# A nanobody against a class I holin from Cereibacter sphaeroides

The starting design was a 113-residue nanobody that lay against the helices and loops of a class I holin from Cereibacter sphaeroides, using a face of its framework as well as all three CDRs. The structures and effects on binding described here all came from prediction, and none from a laboratory experiment.

Target sequence: MTNRKQSNWSSSKRKVTAAYRKNRDIVRNRDQGICVRCFMLTGRIVLASDCDHLQNVNSGGTDDLSNLWMLCKDCHRSKTQRESNGLIGFDPIIDYDTGWPIPEMDWKQVISERNREYFKPKSFSL

Starting nanobody: EVQLVESGGGVVQPGGSLRLSCVASRIIFSSYAMAWYRQTPGNQRDWLATINAGGYALYADSVKGRFTVSRDNAKNTVYLQMNSLRPEDTALYYCRDFLRGYWGQGTLVTVSS

Backbone model:
């Protein structure tokens, strides 16, 4: 019996429910099937594979649309591995032309703006 | 403000083809990813395909191999070529920009015998 089993197992696994799956389907459509981070940082479209919690559940993140976004396999793995080591953020993407790391964006603000535009009533009428 | 106008919808028999167009105004079109969606009554809009500024495209499994997205940046236009159409492809089709997420008004495609 390990401390990791006691700290991680009961409530987070049960929160992967019909409500989460509904929000995941909405977010997949909102994010156009592609990794938001890869597009916003590089302009490249990379197939999304994971609906990620911006703030992970163990740190108090919710299943709300304000905390969910689509990531590709590599971005999701990078974030998850860093979080398992007590770190925040991603392994940097290197700008091919300059050789320097591309700065991360304020992803909470990016997600908020994407929600606002996706659900905006006036955009449906025009 | 951005305007997106879809066209090219119509009635077609199963197995037929249509090409939809989406003309964008008031943006630098060549800098944007564009997507196609469709919607049936009572359901949310379903993502079909996304194309980046350079012309690289990704597709949902439901349309892969039958639909092709392309763009003509000089005309601020994105296209959806739909082949081998089936009755379940009957829907209102929309284009959408990635950056701001604006929607067009939609163009109706009806596939019936």
């Amino acid at each position: 019996m390990t401390n990791r089993k006691q700290s991680n197992w009961s409530s987070s696994k049960r929160k992967v429910t019909a409500a989460y799956r509904k929000n995941r389907d909405i977010v997949r459509n909102r994010d156009q099937g592609i990794c938001v981070r890869c597009f916003m940082l590089t302009g490249r479209i990379v197939l999304a594979s994971d609906c990620d919690h911006l703030q992970n559940v163990n740190s108090g993140g919710t299943d709300d649309l304000s905390n969910l976004w689509m990531l590709c396999k590599d971005c999701h793995r990078s974030k998850t591995q860093r979080e398992s080591n007590g770190l925040i953020g991603f392994d940097p993407i290197i700008d091919y032309d300059t050789g320097w790391p591309i700065p991360e964006m304020d992803w909470k603000q990016v997600i908020s703006e994407r929600n606002r535009e996706y659900f905006k009533p006036k955009s449906f009428s025009l | 403000e951005v305007q997106l106008v879809e066209s090219g919808g119509g009635v077609v028999q199963p197995g037929g083809s249509l090409r939809l167009s989406c003309v964008a105004s008031r943006i630098i079109f060549s800098s944007y990813a564009m997507a196609w969606y469709r919607q049936t009554p009572g359901n949310q809009r379903d993502w079909l395909a996304t194309i980046n500024a350079g012309g690289y495209a990704l597709y949902a499994d439901s349309v892969k191999g039958r639909f092709t997205v392309s763009r003509d940046n000089a005309k601020n236009t994105v296209y959806l070529q739909m082949n081998s159409l089936r009755p379940e492809d009957t829907a209102l089709y929309y284009c959408r920009d990635f950056l701001r997420g604006y929607w067009g008004q939609g163009t109706l495609v009806t596939v019936s015998s």

Residues are numbered sequentially along each chain, without an antibody numbering scheme. The nanobody's framework residues Tyr37, Arg45 and Trp47 hydrogen-bonded to target Asn29. In CDR2, Thr50, Asn52, Tyr56 and Leu58 gathered around target Ile45. Ala33 of CDR1 and Phe98 of CDR3 met target Phe39, while binder Leu99 rested on target Met40 and binder Trp103 on target Tyr118. Each step mutated the working design, meaning the best one up to that point.

## CDR3 and the surface around target Phe39

The first step, F98W, was predicted to diminish binding sharply. Binder Phe98 had lain against target Gln32, Ile34, Phe39 and Arg114, its backbone hydrogen-bonded to that arginine. With tryptophan, the nanobody could not be placed reliably on the target. The larger indole may not have fitted among so many neighbours, and the starting design was retained.

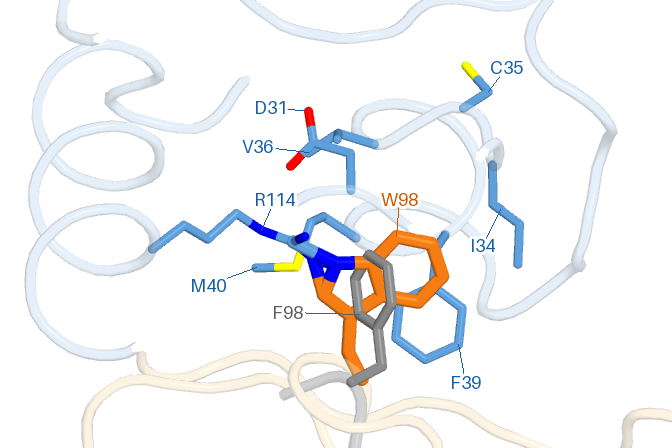
F98W, with the old side chain in gray, the new one in orange, and target residues including Ile34, Phe39 and Arg114 in blue. Here and below, any dashes link polar atoms that lie close in one sampled model; some don't hold up in repeat predictions, and the text doesn't count them.

Step two combined F98V with Y102R and ranked far better. Binder Val98 still touched target Gln32 and Phe39 but gave up Ile34 and Arg114. Binder Arg102, like the tyrosine before it, only grazed target Glu117. Elsewhere, binder Leu99 reached target Phe39, binder Trp103 gained a hydrogen bond to the backbone of target Glu117, and the backbone of binder Arg45 switched partners from target Asn29 to Tyr118. Binder Arg96 also no longer sat close to the like charge of target Arg114.

A smaller residue at 98 may have let CDR3 settle more comfortably, but the gain cannot be assigned to either mutation alone. Both were carried into the working design.

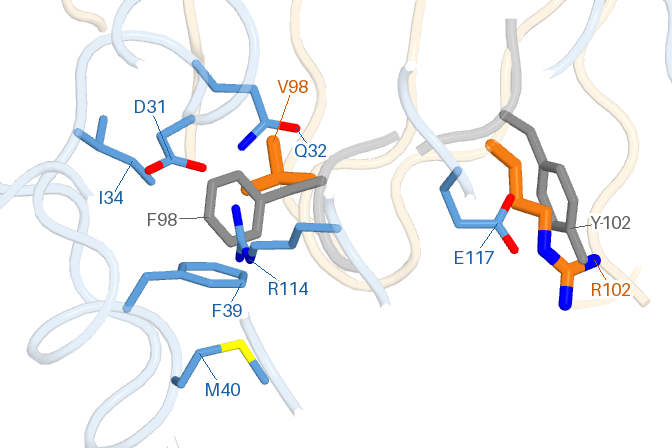
F98V and Y102R, shown with target Gln32, Phe39, Arg114 and Glu117.

## CDR1 and CDR2 beside target Gln32 and Ile45

Next came A35L with I51D, a pair predicted to be severely damaging. Binder Ala35 had only brushed target Gln32, as binder Ile51 had target Ile45, and the variant gave no dependable complex. Such slight contacts do not explain the result. Position 51 usually points into a nanobody's core, where a charge would be costly, and leucine may have been too large at 35. Neither was kept.

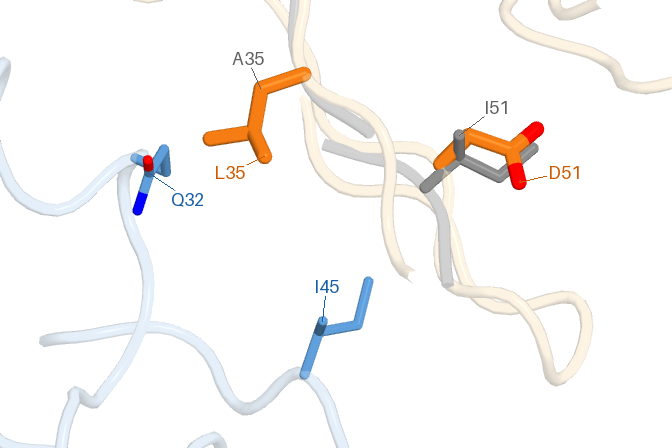
A35L and I51D laid onto the working design's pose, beside target Gln32 and Ile45.

On its own, N52Y ranked far worse than the working design and was dropped. Binder Asn52 had rested against target Ile45, whereas the tyrosine variant had no trustworthy placement. An aromatic ring can suit an isoleucine neighbour, but this spot may have lacked room for one.

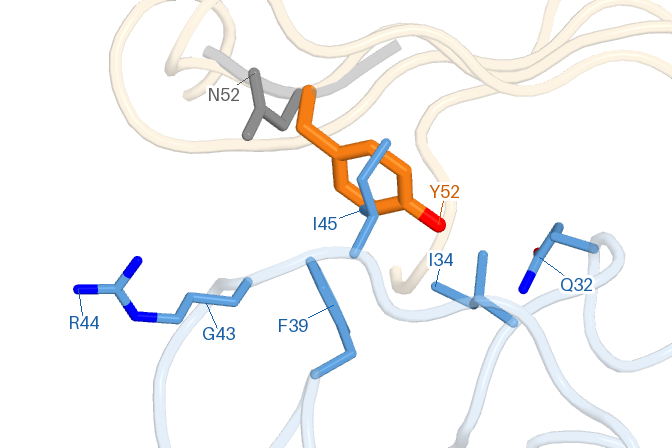
N52Y overlaid on the working design's pose, near target Phe39, Arg44 and Ile45.

## Along the CDR3 loop

Step five, R96L with G101R, was predicted to destabilize the complex greatly. Binder Arg96 had hydrogen-bonded to the backbone of target Arg30 and touched Gln32, while binder Gly101 lay just within reach of target Glu117. No clear binding mode remained, and the pair was discarded. Leucine cannot supply that side-chain hydrogen bond, and replacing glycine restricts a loop's backbone, so either could have been responsible.

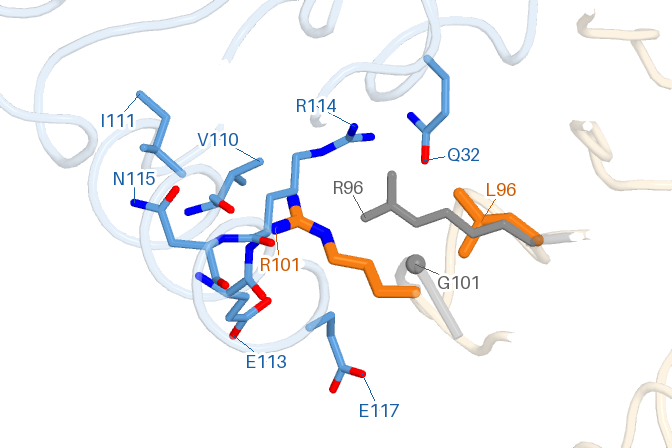
R96L and G101R on the working design's pose, with target Gln32, Arg114 and Glu117.

Together, V98L and L99Y were expected to reduce affinity substantially. Binder Val98 had contacted target Gln32 and Phe39, and binder Leu99 had covered target Phe39 and Met40. The variant's position was too uncertain to show new contacts. Enlarging adjacent side chains may have crowded this hydrophobic patch, and the working design stayed as it was.

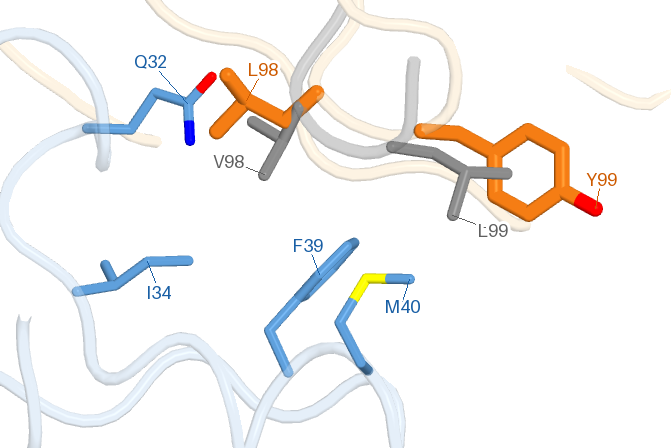
V98L and L99Y superimposed on the working design's pose, facing target Gln32, Phe39 and Met40.

## The hydrophobic patches at target Ile45 and Phe39

The single mutation L58T was predicted to diminish binding markedly and was not adopted. Binder Leu58 had leaned on target Ile45 and Leu47; with threonine, no convincing complex emerged. Being shorter and partly polar, threonine probably could not cover those aliphatic side chains as leucine had.

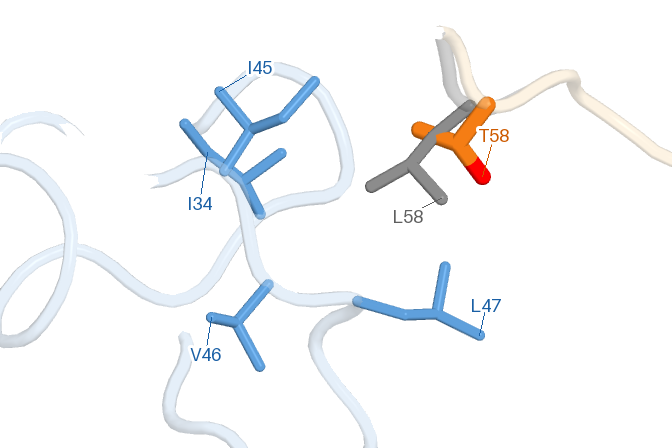
L58T laid onto the working design's pose, next to target Ile45, Val46 and Leu47.

In step eight, A35Q and V98Y together ranked far worse. Binder Ala35 had made only glancing contact with target Gln32, and binder Val98 had sat against Gln32 and Phe39 of the target. The variant could not be positioned with confidence and was set aside. Both mutations added bulk near the same glutamine, which suggests crowding without showing which mattered more.

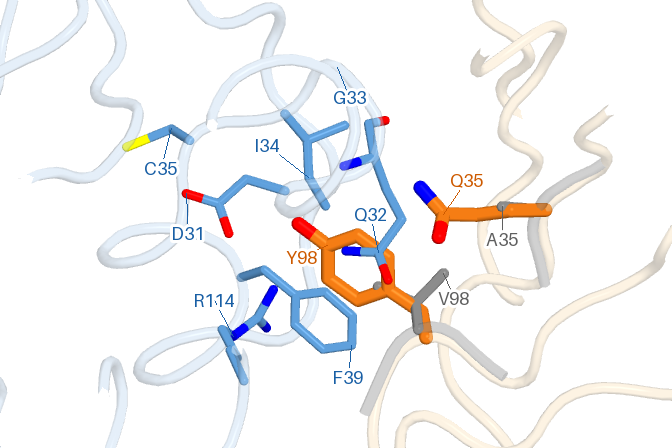
A35Q and V98Y on the working design's pose, with target Gln32, Ile34 and Phe39.

The next step, L99V, was predicted to be highly damaging. Binder Leu99 had spanned target Phe39 and Met40, and no reliable arrangement was found for the valine variant. Valine is also hydrophobic, but it is shorter and branches closer to the backbone, so reach and shape seemed to matter here. Leucine stayed.

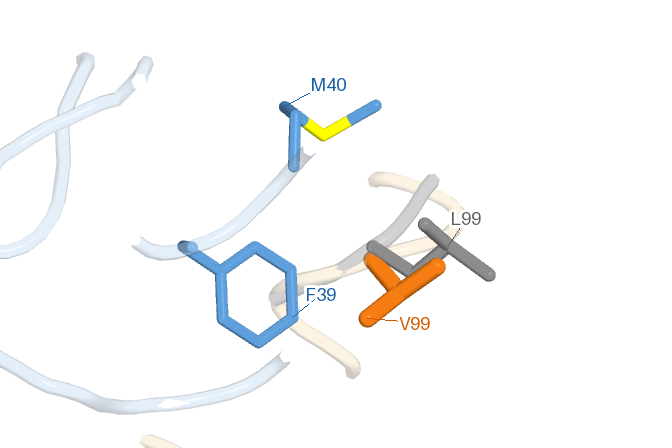
L99V overlaid on the working design's pose, opposite target Phe39 and Met40.

## CDR2 around target Ile45

With Y56K, the design ranked about the same, so the mutation was predicted to be tolerated. Binder Tyr56 had lain against target Ile45, which lysine only skimmed, and the backbone of binder Val98 gained a hydrogen bond to target Arg114. Either the ring contributed little or the new bond offset its loss. With no clear gain, the working design kept its tyrosine.

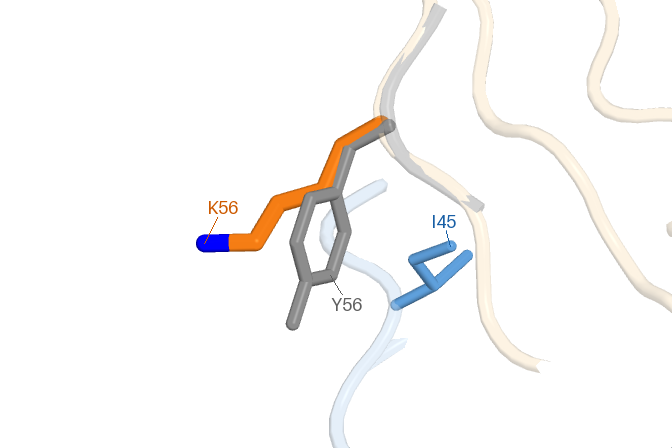
Y56K beside target Ile45.

Step eleven, N52E, was predicted to boost binding. Binder Asn52 had simply touched target Ile45. Glutamate preserved that contact, hydrogen-bonded to the isoleucine's backbone, and lay along target Arg44, forming a salt bridge with it. Farther away, binder Arg45 regained its backbone hydrogen bond to target Asn29, and binder Trp103 met target Lys122.

The likely explanation is that a slim, flexible acid could reach the positive charge beside the hydrophobic patch, which neither asparagine nor tyrosine could complement. N52E joined F98V and Y102R in the working design.

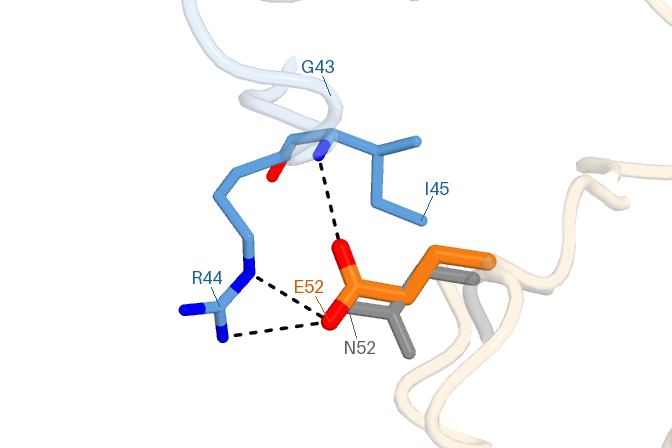
N52E with target Gly43, Arg44 and Ile45.

## The centre of the interface, near target Gln32 and Ile34

Pairing A33V with V98L gave a design that ranked far worse. Binder Val33 retained the alanine's contact with target Phe39 and added Ile45, while binder Leu98 added target Ile34 to Gln32 and Phe39. Binder Arg96 also came against target Tyr118. However, packing was lost between binder Glu52 and target Arg44, binder Tyr94 and target Lys122, and binder Leu99 and target Met40. Extra bulk in the middle may have propped the surfaces apart at their edges, so new local contacts did not mean a better overall fit. The pair was not kept.

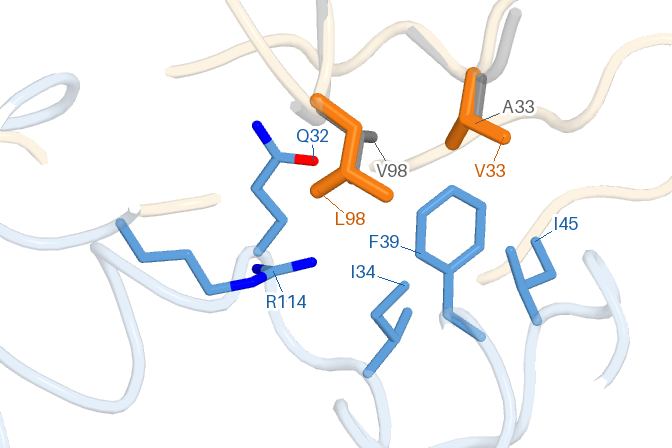
A33V and V98L among target Gln32, Ile34, Phe39 and Ile45.

T50Q followed and was expected to reduce affinity greatly. Binder Thr50 had hydrogen-bonded to the backbone of target Gln32 while nestling against target Ile34 and Ile45. Glutamine left the binding mode unresolved and was rejected. Threonine offers a hydroxyl and a methyl close to the main chain, a geometry that a longer amide probably could not reproduce.

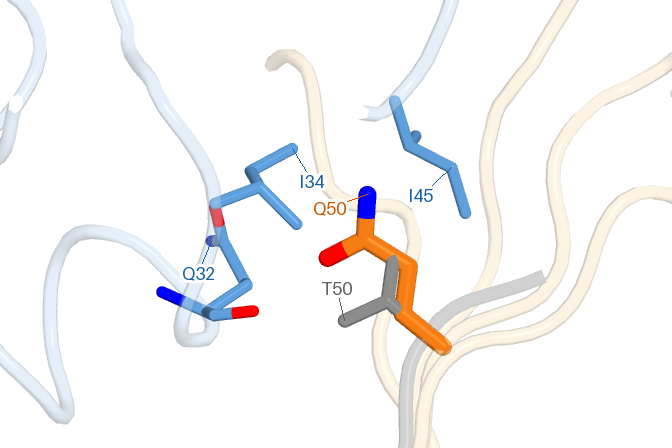
T50Q on the working design's pose, with target Gln32, Ile34 and Ile45.

## Across CDR2 and CDR3

Step fourteen introduced L58D and G101Y, which were predicted to destabilize the complex severely. Binder Leu58 had covered target Ile45, Val46 and Leu47, and the backbone of binder Gly101 by now hydrogen-bonded to target Glu117. The variant had no credible placement and went no further. A carboxylate would suit that nonpolar stretch poorly, in line with L58T, though tyrosine could also have distorted CDR3.

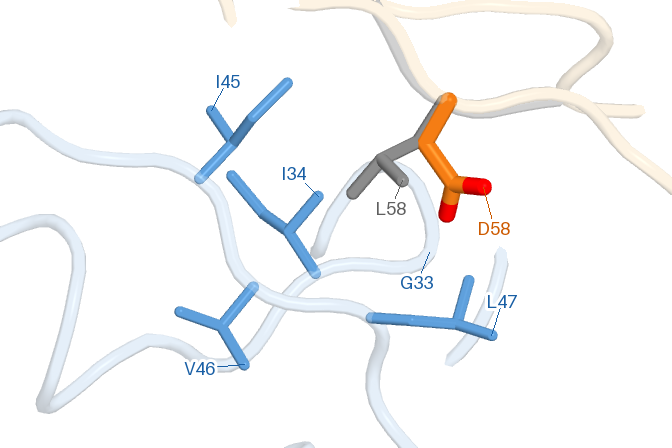
L58D laid onto the working design's pose, near target Ile45, Val46 and Leu47.

The reversion E52N, made together with L99S, ranked far worse. It removed the charge that had paired binder Glu52 with target Arg44, and serine replaced the leucine that had covered target Phe39 and Met40. No new contacts could be read with confidence. Earlier single mutations suggest that both losses contributed, and the working design kept Glu52 and Leu99.

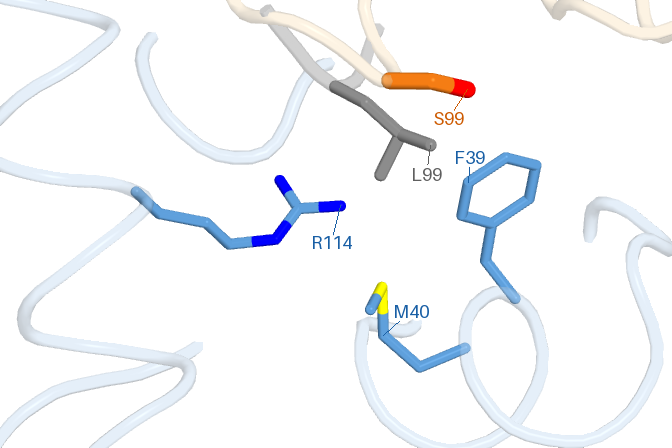
L99S superimposed on the working design's pose, with target Phe39, Met40 and Arg114.

Y56H combined with A57N was predicted to diminish binding steeply. Binder Tyr56 had rested on target Ile45, which binder Ala57 scarcely reached, and the variant found no well-defined position. The contacts offer little explanation. The tolerance of lysine at 56 casts some suspicion on A57N, but histidine was never tried alone. Both were discarded.

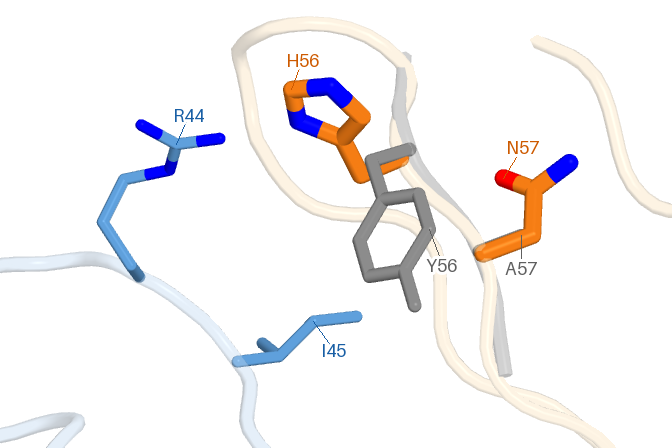
Y56H and A57N on the working design's pose, beside target Arg44 and Ile45.

Step seventeen, R102M, was predicted to be strongly damaging. In the working design, binder Arg102 had come to lie against target Lys120 and Ser123. Methionine made no consistent contact with the target, the nanobody shifted, and binder Glu52 lost its packing against target Arg44. Arginine's long, polar side chain may have helped hold this edge in place, although simple charge pairing cannot explain it, since the neighbouring lysine was also positive. Arg102 was retained.

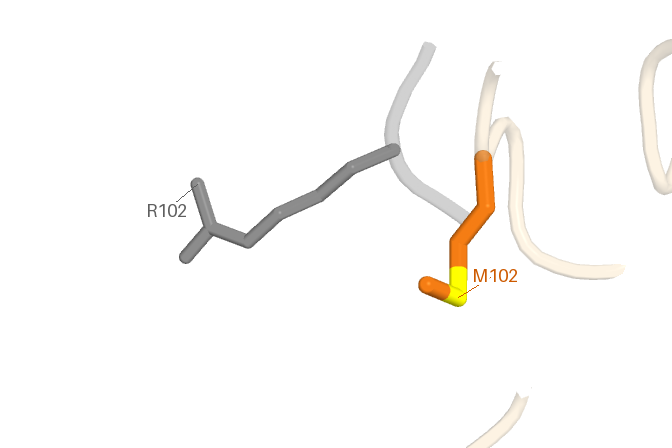
R102M, with the earlier binder laid onto the variant's pose.

## The complex as a whole

The best design was the one from step eleven, carrying N52E, F98V and Y102R. It ranked far better than the start, and its interface was predicted with confidence.

Final nanobody: EVQLVESGGGVVQPGGSLRLSCVASRIIFSSYAMAWYRQTPGNQRDWLATIEAGGYALYADSVKGRFTVSRDNAKNTVYLQMNSLRPEDTALYYCRDVLRGRWGQGTLVTVSS

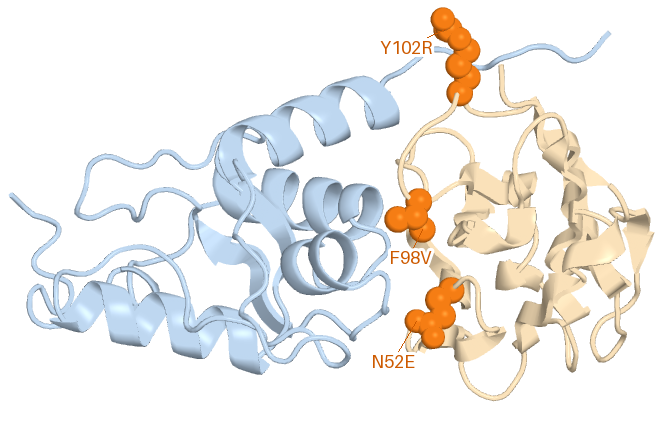
The whole final complex, with the target in pale blue, the binder in pale orange, and the side chains from N52E, F98V and Y102R as orange spheres.

The predictions favored a binder that covered two hydrophobic patches, with Leu58 over target Ile45, Val46 and Leu47, and Leu99 over target Phe39 and Met40. A shorter side chain at either position was enough to rank far worse. Beside the first patch they favored glutamate at binder position 52, paired with target Arg44, and the compact Thr50, bonded to the backbone of target Gln32. Binder position 56 accepted lysine as well as tyrosine.

In CDR3 they favored Val98 together with Arg102, the latter clearly preferred over methionine. The framework also carried much of the modelled interface, with binder Tyr37, Gln44, Arg45 and Trp47 around target Asn29, and binder Tyr94, Trp103 and Gln105 along the target stretch from Tyr118 to Ser123, though none of these was varied.

The main thing to avoid appeared to be added bulk. Tryptophan at binder position 98, glutamine at 50 and tyrosine at 52 were each predicted to be very damaging alone. Larger residues at 33, 35 and 101 were disfavored too, but only in pairs, so that evidence is weaker. Overall, the predictions favored compact side chains at the centre, leucines on the hydrophobic patches, and an acid within reach of target Arg44.